The target was bacterial dTDP-4-dehydrorhamnose 3,5-epimerase.

Target sequence: MVEGLEIRELTVHEDQRGWLVEILRDDESDYTPVMSYLSMTRSGLLRGPHEHREQTDCFCFVGNFRLYVWDNRKDSSTYLEKKVIDTKGIPTMAIVPAGIVHAYKNIGSSDGLVINMPDRLFMGEGKAEPVDEIRHEDDPSSPFQIED

Starting minibinder: NAIEVDEMQLKVLSEWHKSLIKIYERNGNTNVKREVEETDEKVILSLTYIAPDGGERRVDFPFNPKKAQ

A model of the two together, with the target as the first chain:
Amino acid sequence: MVEGLEIRELTVHEDQRGWLVEILRDDESDYTPVMSYLSMTRSGLLRGPHEHREQTDCFCFVGNFRLYVWDNRKDSSTYLEKKVIDTKGIPTMAIVPAGIVHAYKNIGSSDGLVINMPDRLFMGEGKAEPVDEIRHEDDPSSPFQIED
Amino acid sequence: NAIEVDEMQLKVLSEWHKSLIKIYERNGNTNVKREVEETDEKVILSLTYIAPDGGERRVDFPFNPKKAQ
């Protein structure tokens, strides 16, 4: 088990009063996002691999995505373990802690949407801090290779 | 250009839209309110709010509903 990594499908619950989809509940999670953005990823395209030094990401994948994660925390019992998860068109939430290298690819035939609700502001308060991103995507010597 | 979305995708986006209220409030915004504009050809999910500097702001997330096939 990769500590702090959480991946789960989002389920629509319907009853006589209407419908409900829960992404995050304050009474069931201590995760506290402070920002959110929405991005589109075209069919066949990849984002990452990258990681953050301090930021946790909370992604919601809306489309058919393949998510790749590696544990890059050197003191972790799961150091360098890799997981690959296909969403198969089912909306899927992923909480990805700092030190987890991650990438995602739109393996569907149409545009896909990615929601992120991170727990840090981009470049900090007032954009006064350096970008919290370690990019691995152009390093052919890294262990974080995507081979599809 | 607005992305095409099916009914399930719109349900998830609608719930995400509701969750933005608390996210924006955590960043010091006030009077955070949701607005939805829905026609046969578009859905726009919007927030209006007062930023920490006192400025009135608006953000729009437009989508095109997929037609049945």

Every structure and binding effect described here was predicted by computation, and none was measured.

## Trial 1: W16L

It would seem that W16L left predicted affinity far lower than that of the starting design, the initial reference. Binder W16, in the first helix, had hydrogen-bonded to target S36 and lain against L38, I115 and M117. The variant could not be placed reliably, probably because leucine lacks both the indole NH and the broad ring.

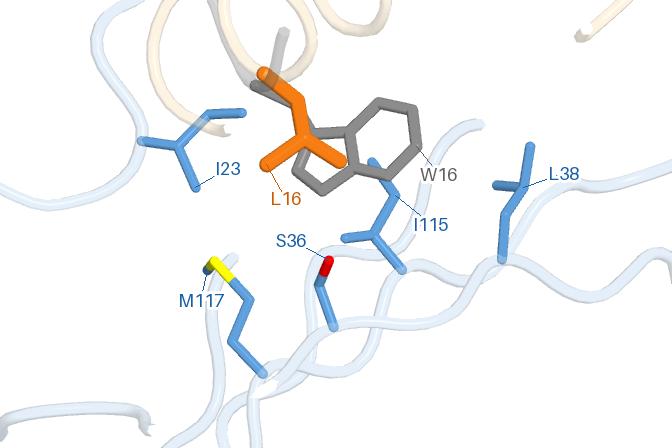
W16L, with the old side chain in gray, the new one in orange, and target I23, S36, L38, I115 and M117 in blue. Dashes in these pictures mark polar contacts in a single prediction; a bond that most other predictions lack is treated as absent in the text.

## Trial 2: K11E

The K11E variant looked like a far worse binder than the reference in the predictions. On the helix, K11 had rested against target W19, whereas glutamate gave no dependable complex. Its shorter chain may cover the ring poorly, and its charge may repel nearby target E14.

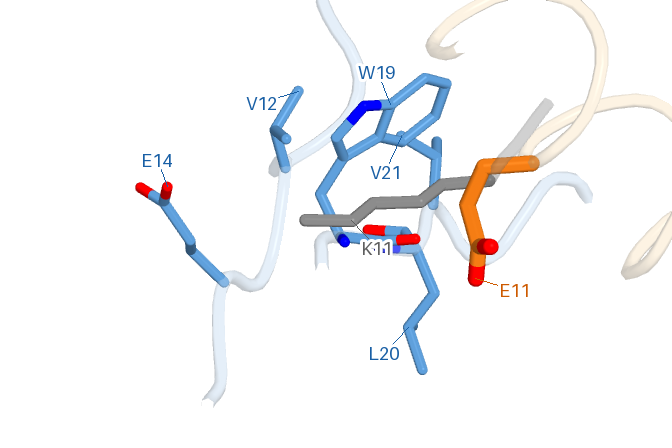
K11E beside target V12, E14, W19 and V21.

## Trial 3: I23V

With I23V, binding was expected to decrease sharply relative to the reference. Binder I23, late in the helix, had nestled among target P33, V34, M35 and M117. Losing a single carbon left the binding mode uncertain, suggesting that this nonpolar patch needs to be closely filled.

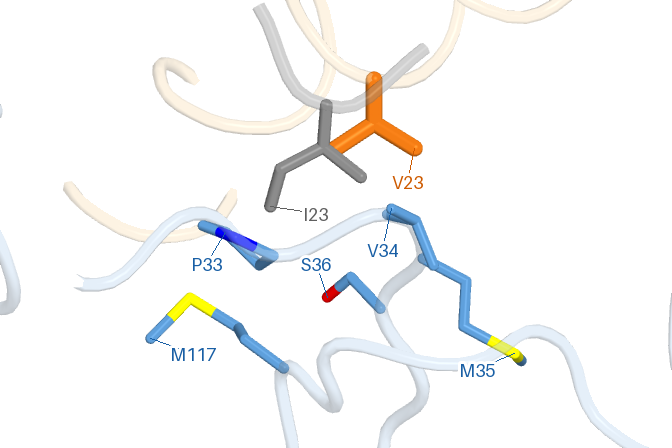
I23V among target P33, V34, M35 and M117.

## Trial 4: N27R

N27R appeared to leave predicted affinity higher, and the variant became the reference. Asparagine at this helix position had hydrogen-bonded to the backbone of target V34; arginine instead lay along V34 and reached L121. The added contact from its long aliphatic stem plausibly outweighed the lost bond.

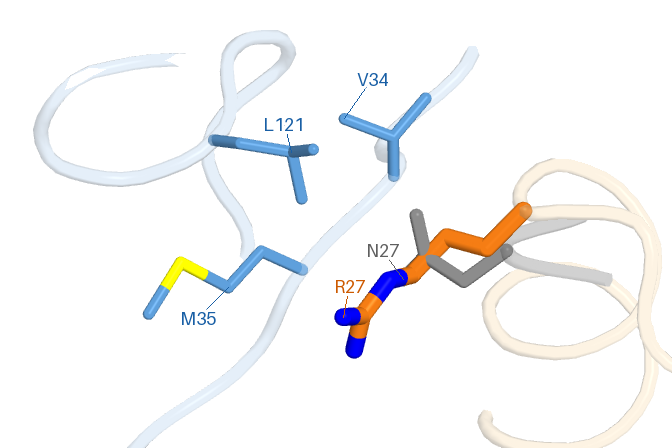
N27R with target V34, M35 and L121.

## Trial 5: Q9M

As modelled, Q9M looked like a much weaker binder than the reference. Binder Q9, early in the helix, had touched target V62 and L113, and methionine yielded no trustworthy placement. The two side chains are similar in size, so the polar amide may have mattered.

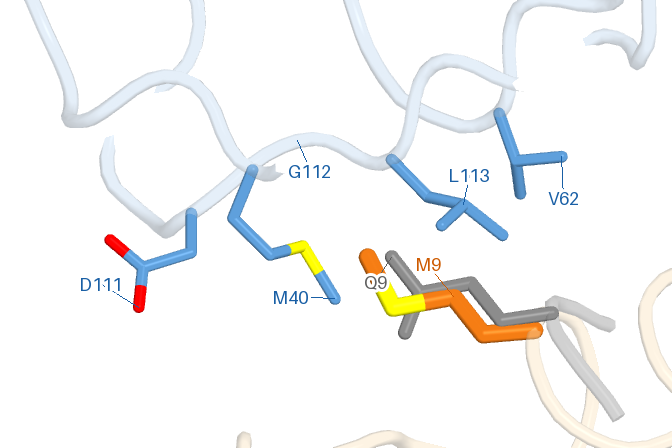
Q9M near target M40, V62, D111 and L113.

## Trial 6: I23P

Once I23P was introduced, binding was expected to fall far below that of the reference. No convincing arrangement replaced isoleucine's fit against target P33, V34, M35 and M117. Proline probably filled that space poorly and, lacking a backbone NH, may also have distorted the helix.

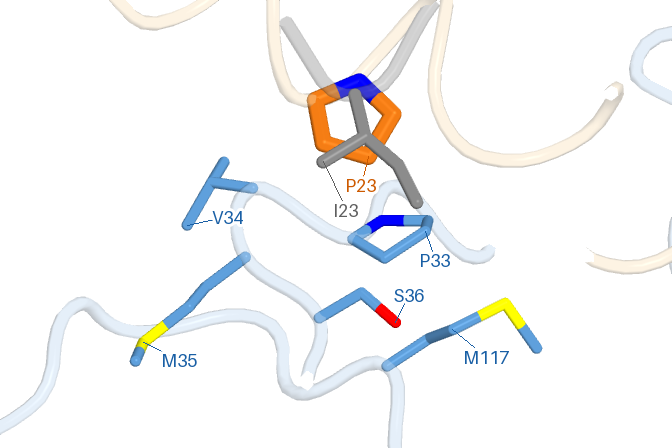
I23P laid onto the earlier design's pose, with target P33, V34, M35 and M117.

## Trial 7: R26F

It would seem that R26F left computed affinity much lower. In the reference, helix residue R26 formed a salt bridge with target D26, hydrogen-bonded to the P33 backbone and leaned on T32, P33 and V34. Phenylalanine can make neither polar interaction, which may explain why its complex was uncertain.

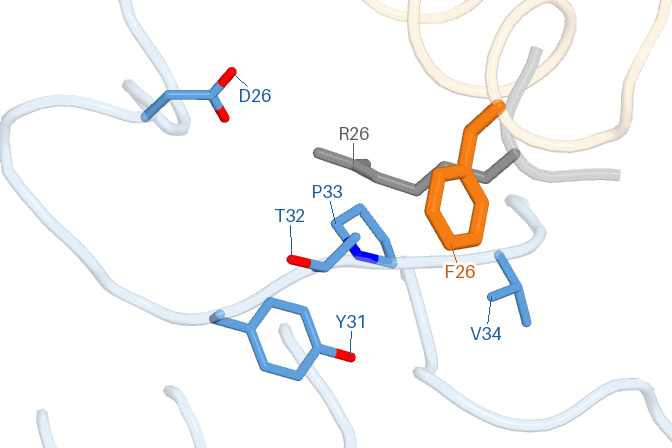
R26F beside target D26, T32, P33 and V34.

## Trial 8: I23T

The I23T variant looked like a far poorer binder than the reference, with no reliable predicted pose. Threonine keeps isoleucine's branching but is smaller and carries a hydroxyl, a likely mismatch for the nonpolar surface of target P33, V34, M35 and M117.

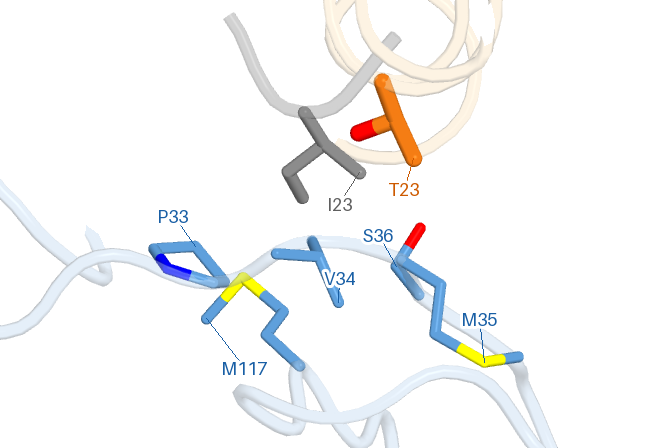
I23T among target P33, V34, M35 and M117.

## Trial 9: R27V

With R27V in place, binding was expected to drop steeply from the reference. Valine still met target V34 but lost arginine's contact with L121. Its short reach was a likely cause, perhaps compounded by the poor fit of beta-branched residues in helices.

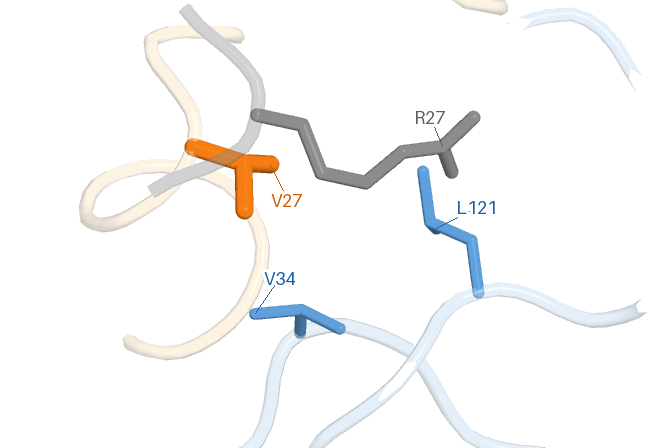
R27V with target V34 and L121.

## Trial 10: F63R

F63R appeared to leave predicted affinity far lower. Binder F63, on the fourth strand, had rested on target L38, and the variant had no well-defined position on the target. A flexible, charged side chain was presumably a poor replacement for a nonpolar ring beside leucine.

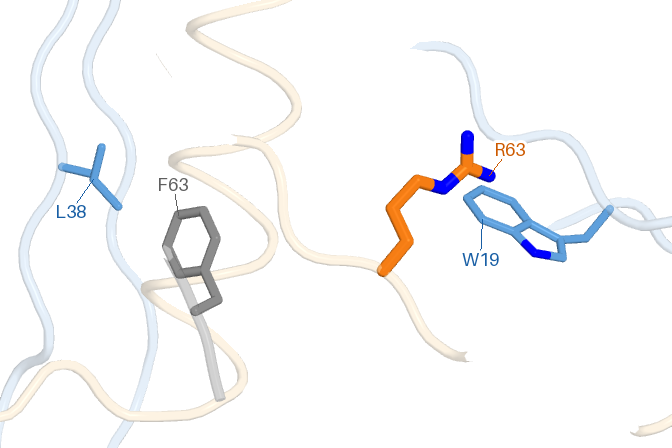
F63R laid onto the earlier design's pose, with target W19 and L38.

## Trial 11: L10I

The L10I variant looked like a worse binder than the reference in the model. Helix residue L10 had made no consistent target contact, and isoleucine only grazed target W19. The contacts did not explain the loss; branching nearer the backbone may have unsettled the binder's fold.

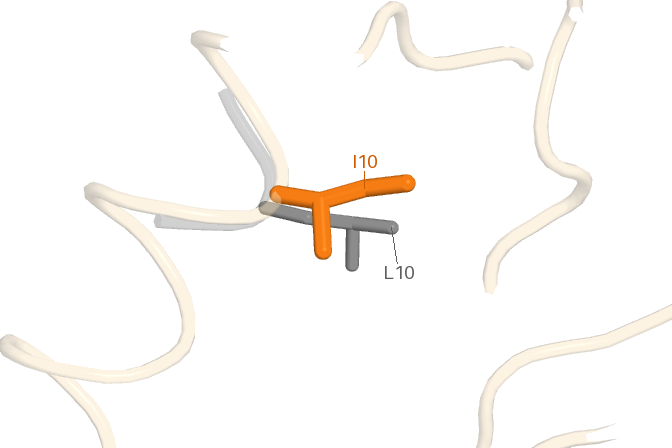
L10I, with no target residue close enough to be drawn.

## Trial 12: F63Y

After F63Y, binding was expected to decrease greatly relative to the reference. Tyrosine lost phenylalanine's contact with target L38 and found no lasting substitute. Elsewhere, binder W16 gained packing against target S36, but binder E15 parted from target I23, and the salt bridge from binder R26 to target D26 disappeared. The added hydroxyl may have been unwelcome in a nonpolar setting, shifting the wider interface.

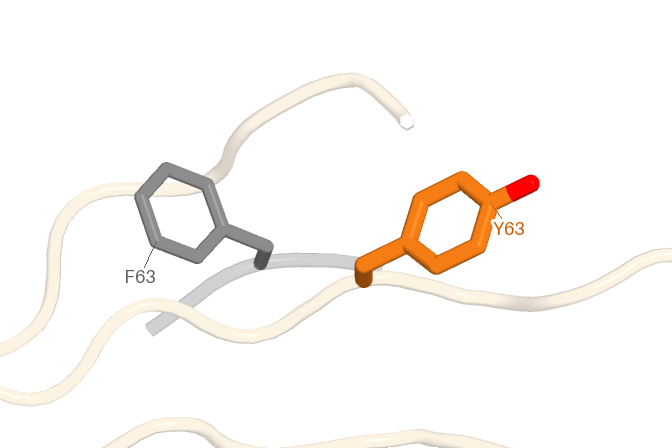
F63Y with the old binder laid onto the new pose and no target residue near enough to be drawn.

## Trial 13: S14F

It would seem that S14F left modelled affinity higher, and it joined N27R in the reference. Both serine and phenylalanine met target W19 from the helix, but an aromatic ring probably offered the indole more nonpolar surface. Binder Q9 also gained a hydrogen bond to the backbone of target V62.

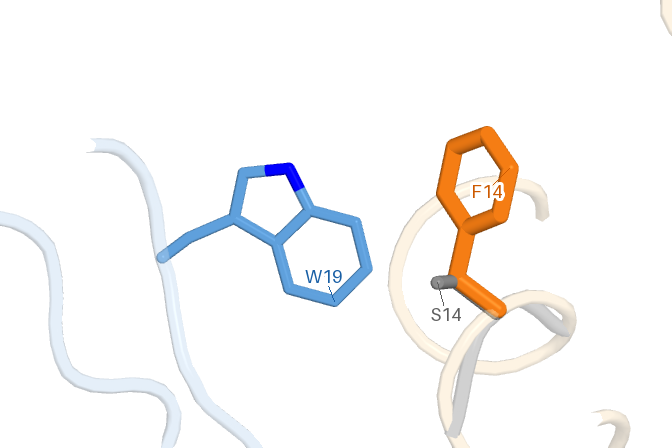
S14F beside target W19.

## Trial 14: Q9S

In the predictions, Q9S looked like a weaker binder than the reference. Glutamine had hydrogen-bonded to the backbones of target V62 and D111 while lying against V62 and L113. Serine merely brushed the latter pair and was apparently too short to make those bonds.

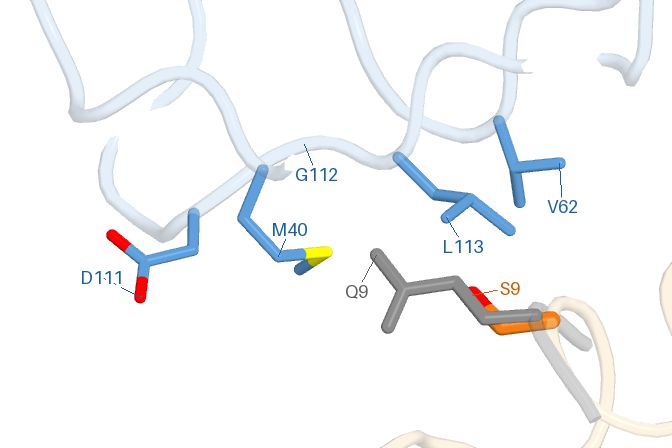
Q9S near target V62, D111 and L113.

## Trial 15: L10Q

Once L10Q was made, binding was expected to fall far below that of the reference, and the complex became uncertain. Leucine's marginal contact with target W19 hardly accounted for this. Together with L10I, the result suggested that L10 supports the binder's own structure.

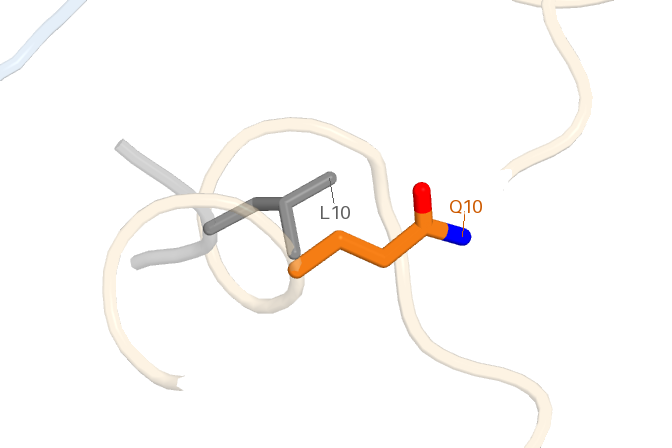
L10Q, with no target residue near enough to be shown.

## Trial 16: I23T

I23T, now tried in the reference carrying S14F, again seemed to leave predicted affinity far lower. Isoleucine's contacts with target P33, V34, M35 and M117 gave way to an unreliable pose. The gain elsewhere on the helix evidently could not offset a smaller, polar residue here.

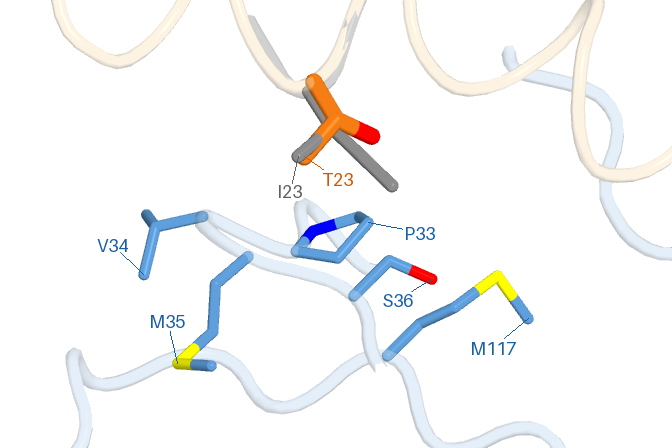
I23T with target P33, V34, M35 and M117.

## Trial 17: R27L

The R27L variant looked like a worse binder than the reference, as computed. Leucine kept the contact with target L121 but lost V34, the reverse of valine. Arginine's advantage may have been the length to span both.

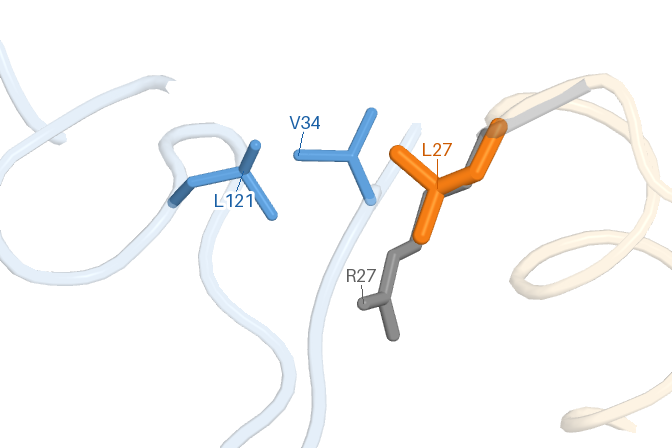
R27L beside target V34 and L121.

## Trial 18: S19V

With S19V, binding was expected to increase, and the substitution was carried into the reference. Serine on the helix had only skimmed target M117; valine lightly touched target I23 and L24 as well, while binder R26 lost its contact with target V34. A nonpolar side chain may suit these neighbours better, though such faint contacts left the explanation tentative.

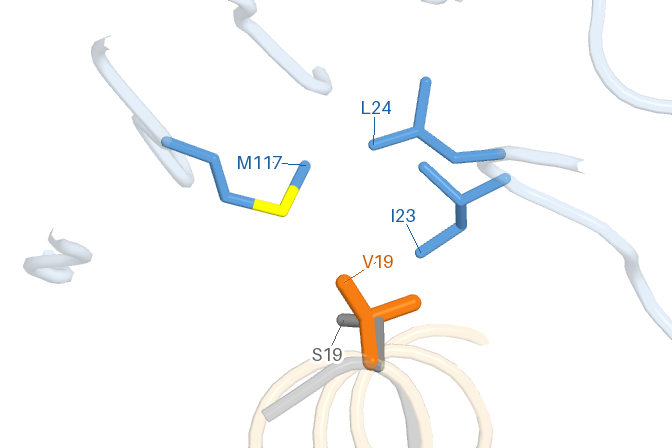
S19V near target I23, L24 and M117.

## Trial 19: W16E

It would seem that W16E left predicted affinity much lower. Tryptophan had hydrogen-bonded to target S36 and covered L38 and I115, whereas glutamate gave no credible placement. As with leucine, losing the ring was probably costly, and here a charge also faced hydrophobic residues.

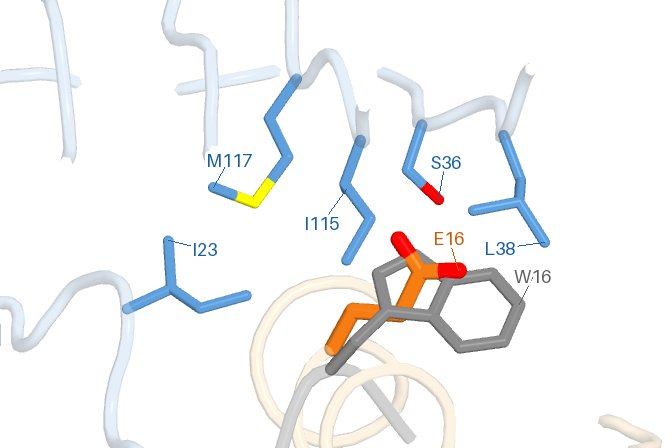
W16E among target S36, L38, I115 and M117.

## The best design and what the target favors

The best design was S14F/S19V/N27R, which had a confidently modelled interface and was predicted to bind far better than the start.

Final sequence: NAIEVDEMQLKVLFEWHKVLIKIYERRGNTNVKREVEETDEKVILSLTYIAPDGGERRVDFPFNPKKAQ

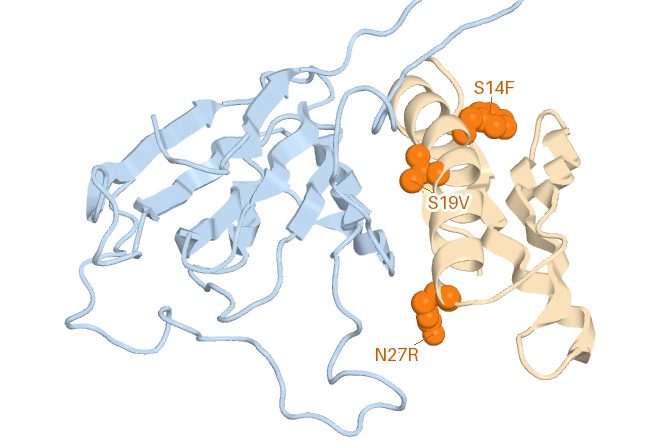
The final complex, with the target in pale blue, the binder in pale orange and the side chains changed by S14F/S19V/N27R as orange spheres.

The predictions favored an interface carried mainly by the binder's first helix. Position 16 called for tryptophan, which bonded to target S36 while covering L38 and I115, and position 23 for isoleucine against target P33, V34, M35 and M117. Every replacement tried at either site brought a large predicted loss. Aromatic F14 beside target W19 and small, nonpolar V19 were each preferred to serine. Off the helix, target L38 was best served by phenylalanine at binder position 63. Binder I3, M8, V12, L13, E15 and K22 also made contacts but were never varied.

Long polar side chains were favored where they could combine packing with a polar bond or extra reach: binder Q9 at the backbones of target V62 and D111, K11 against target W19 with a salt bridge to E14, R26 at the target P33 backbone, and R27 across target V34 and L121.

The predictions argued against shrinking W16 or I23, putting proline at 23, reversing the charge at 11, removing the polar groups at 9 or 26, shortening Q9 or R27, and adding polarity at 63. They also favored keeping leucine at 10, even though it scarcely met the target.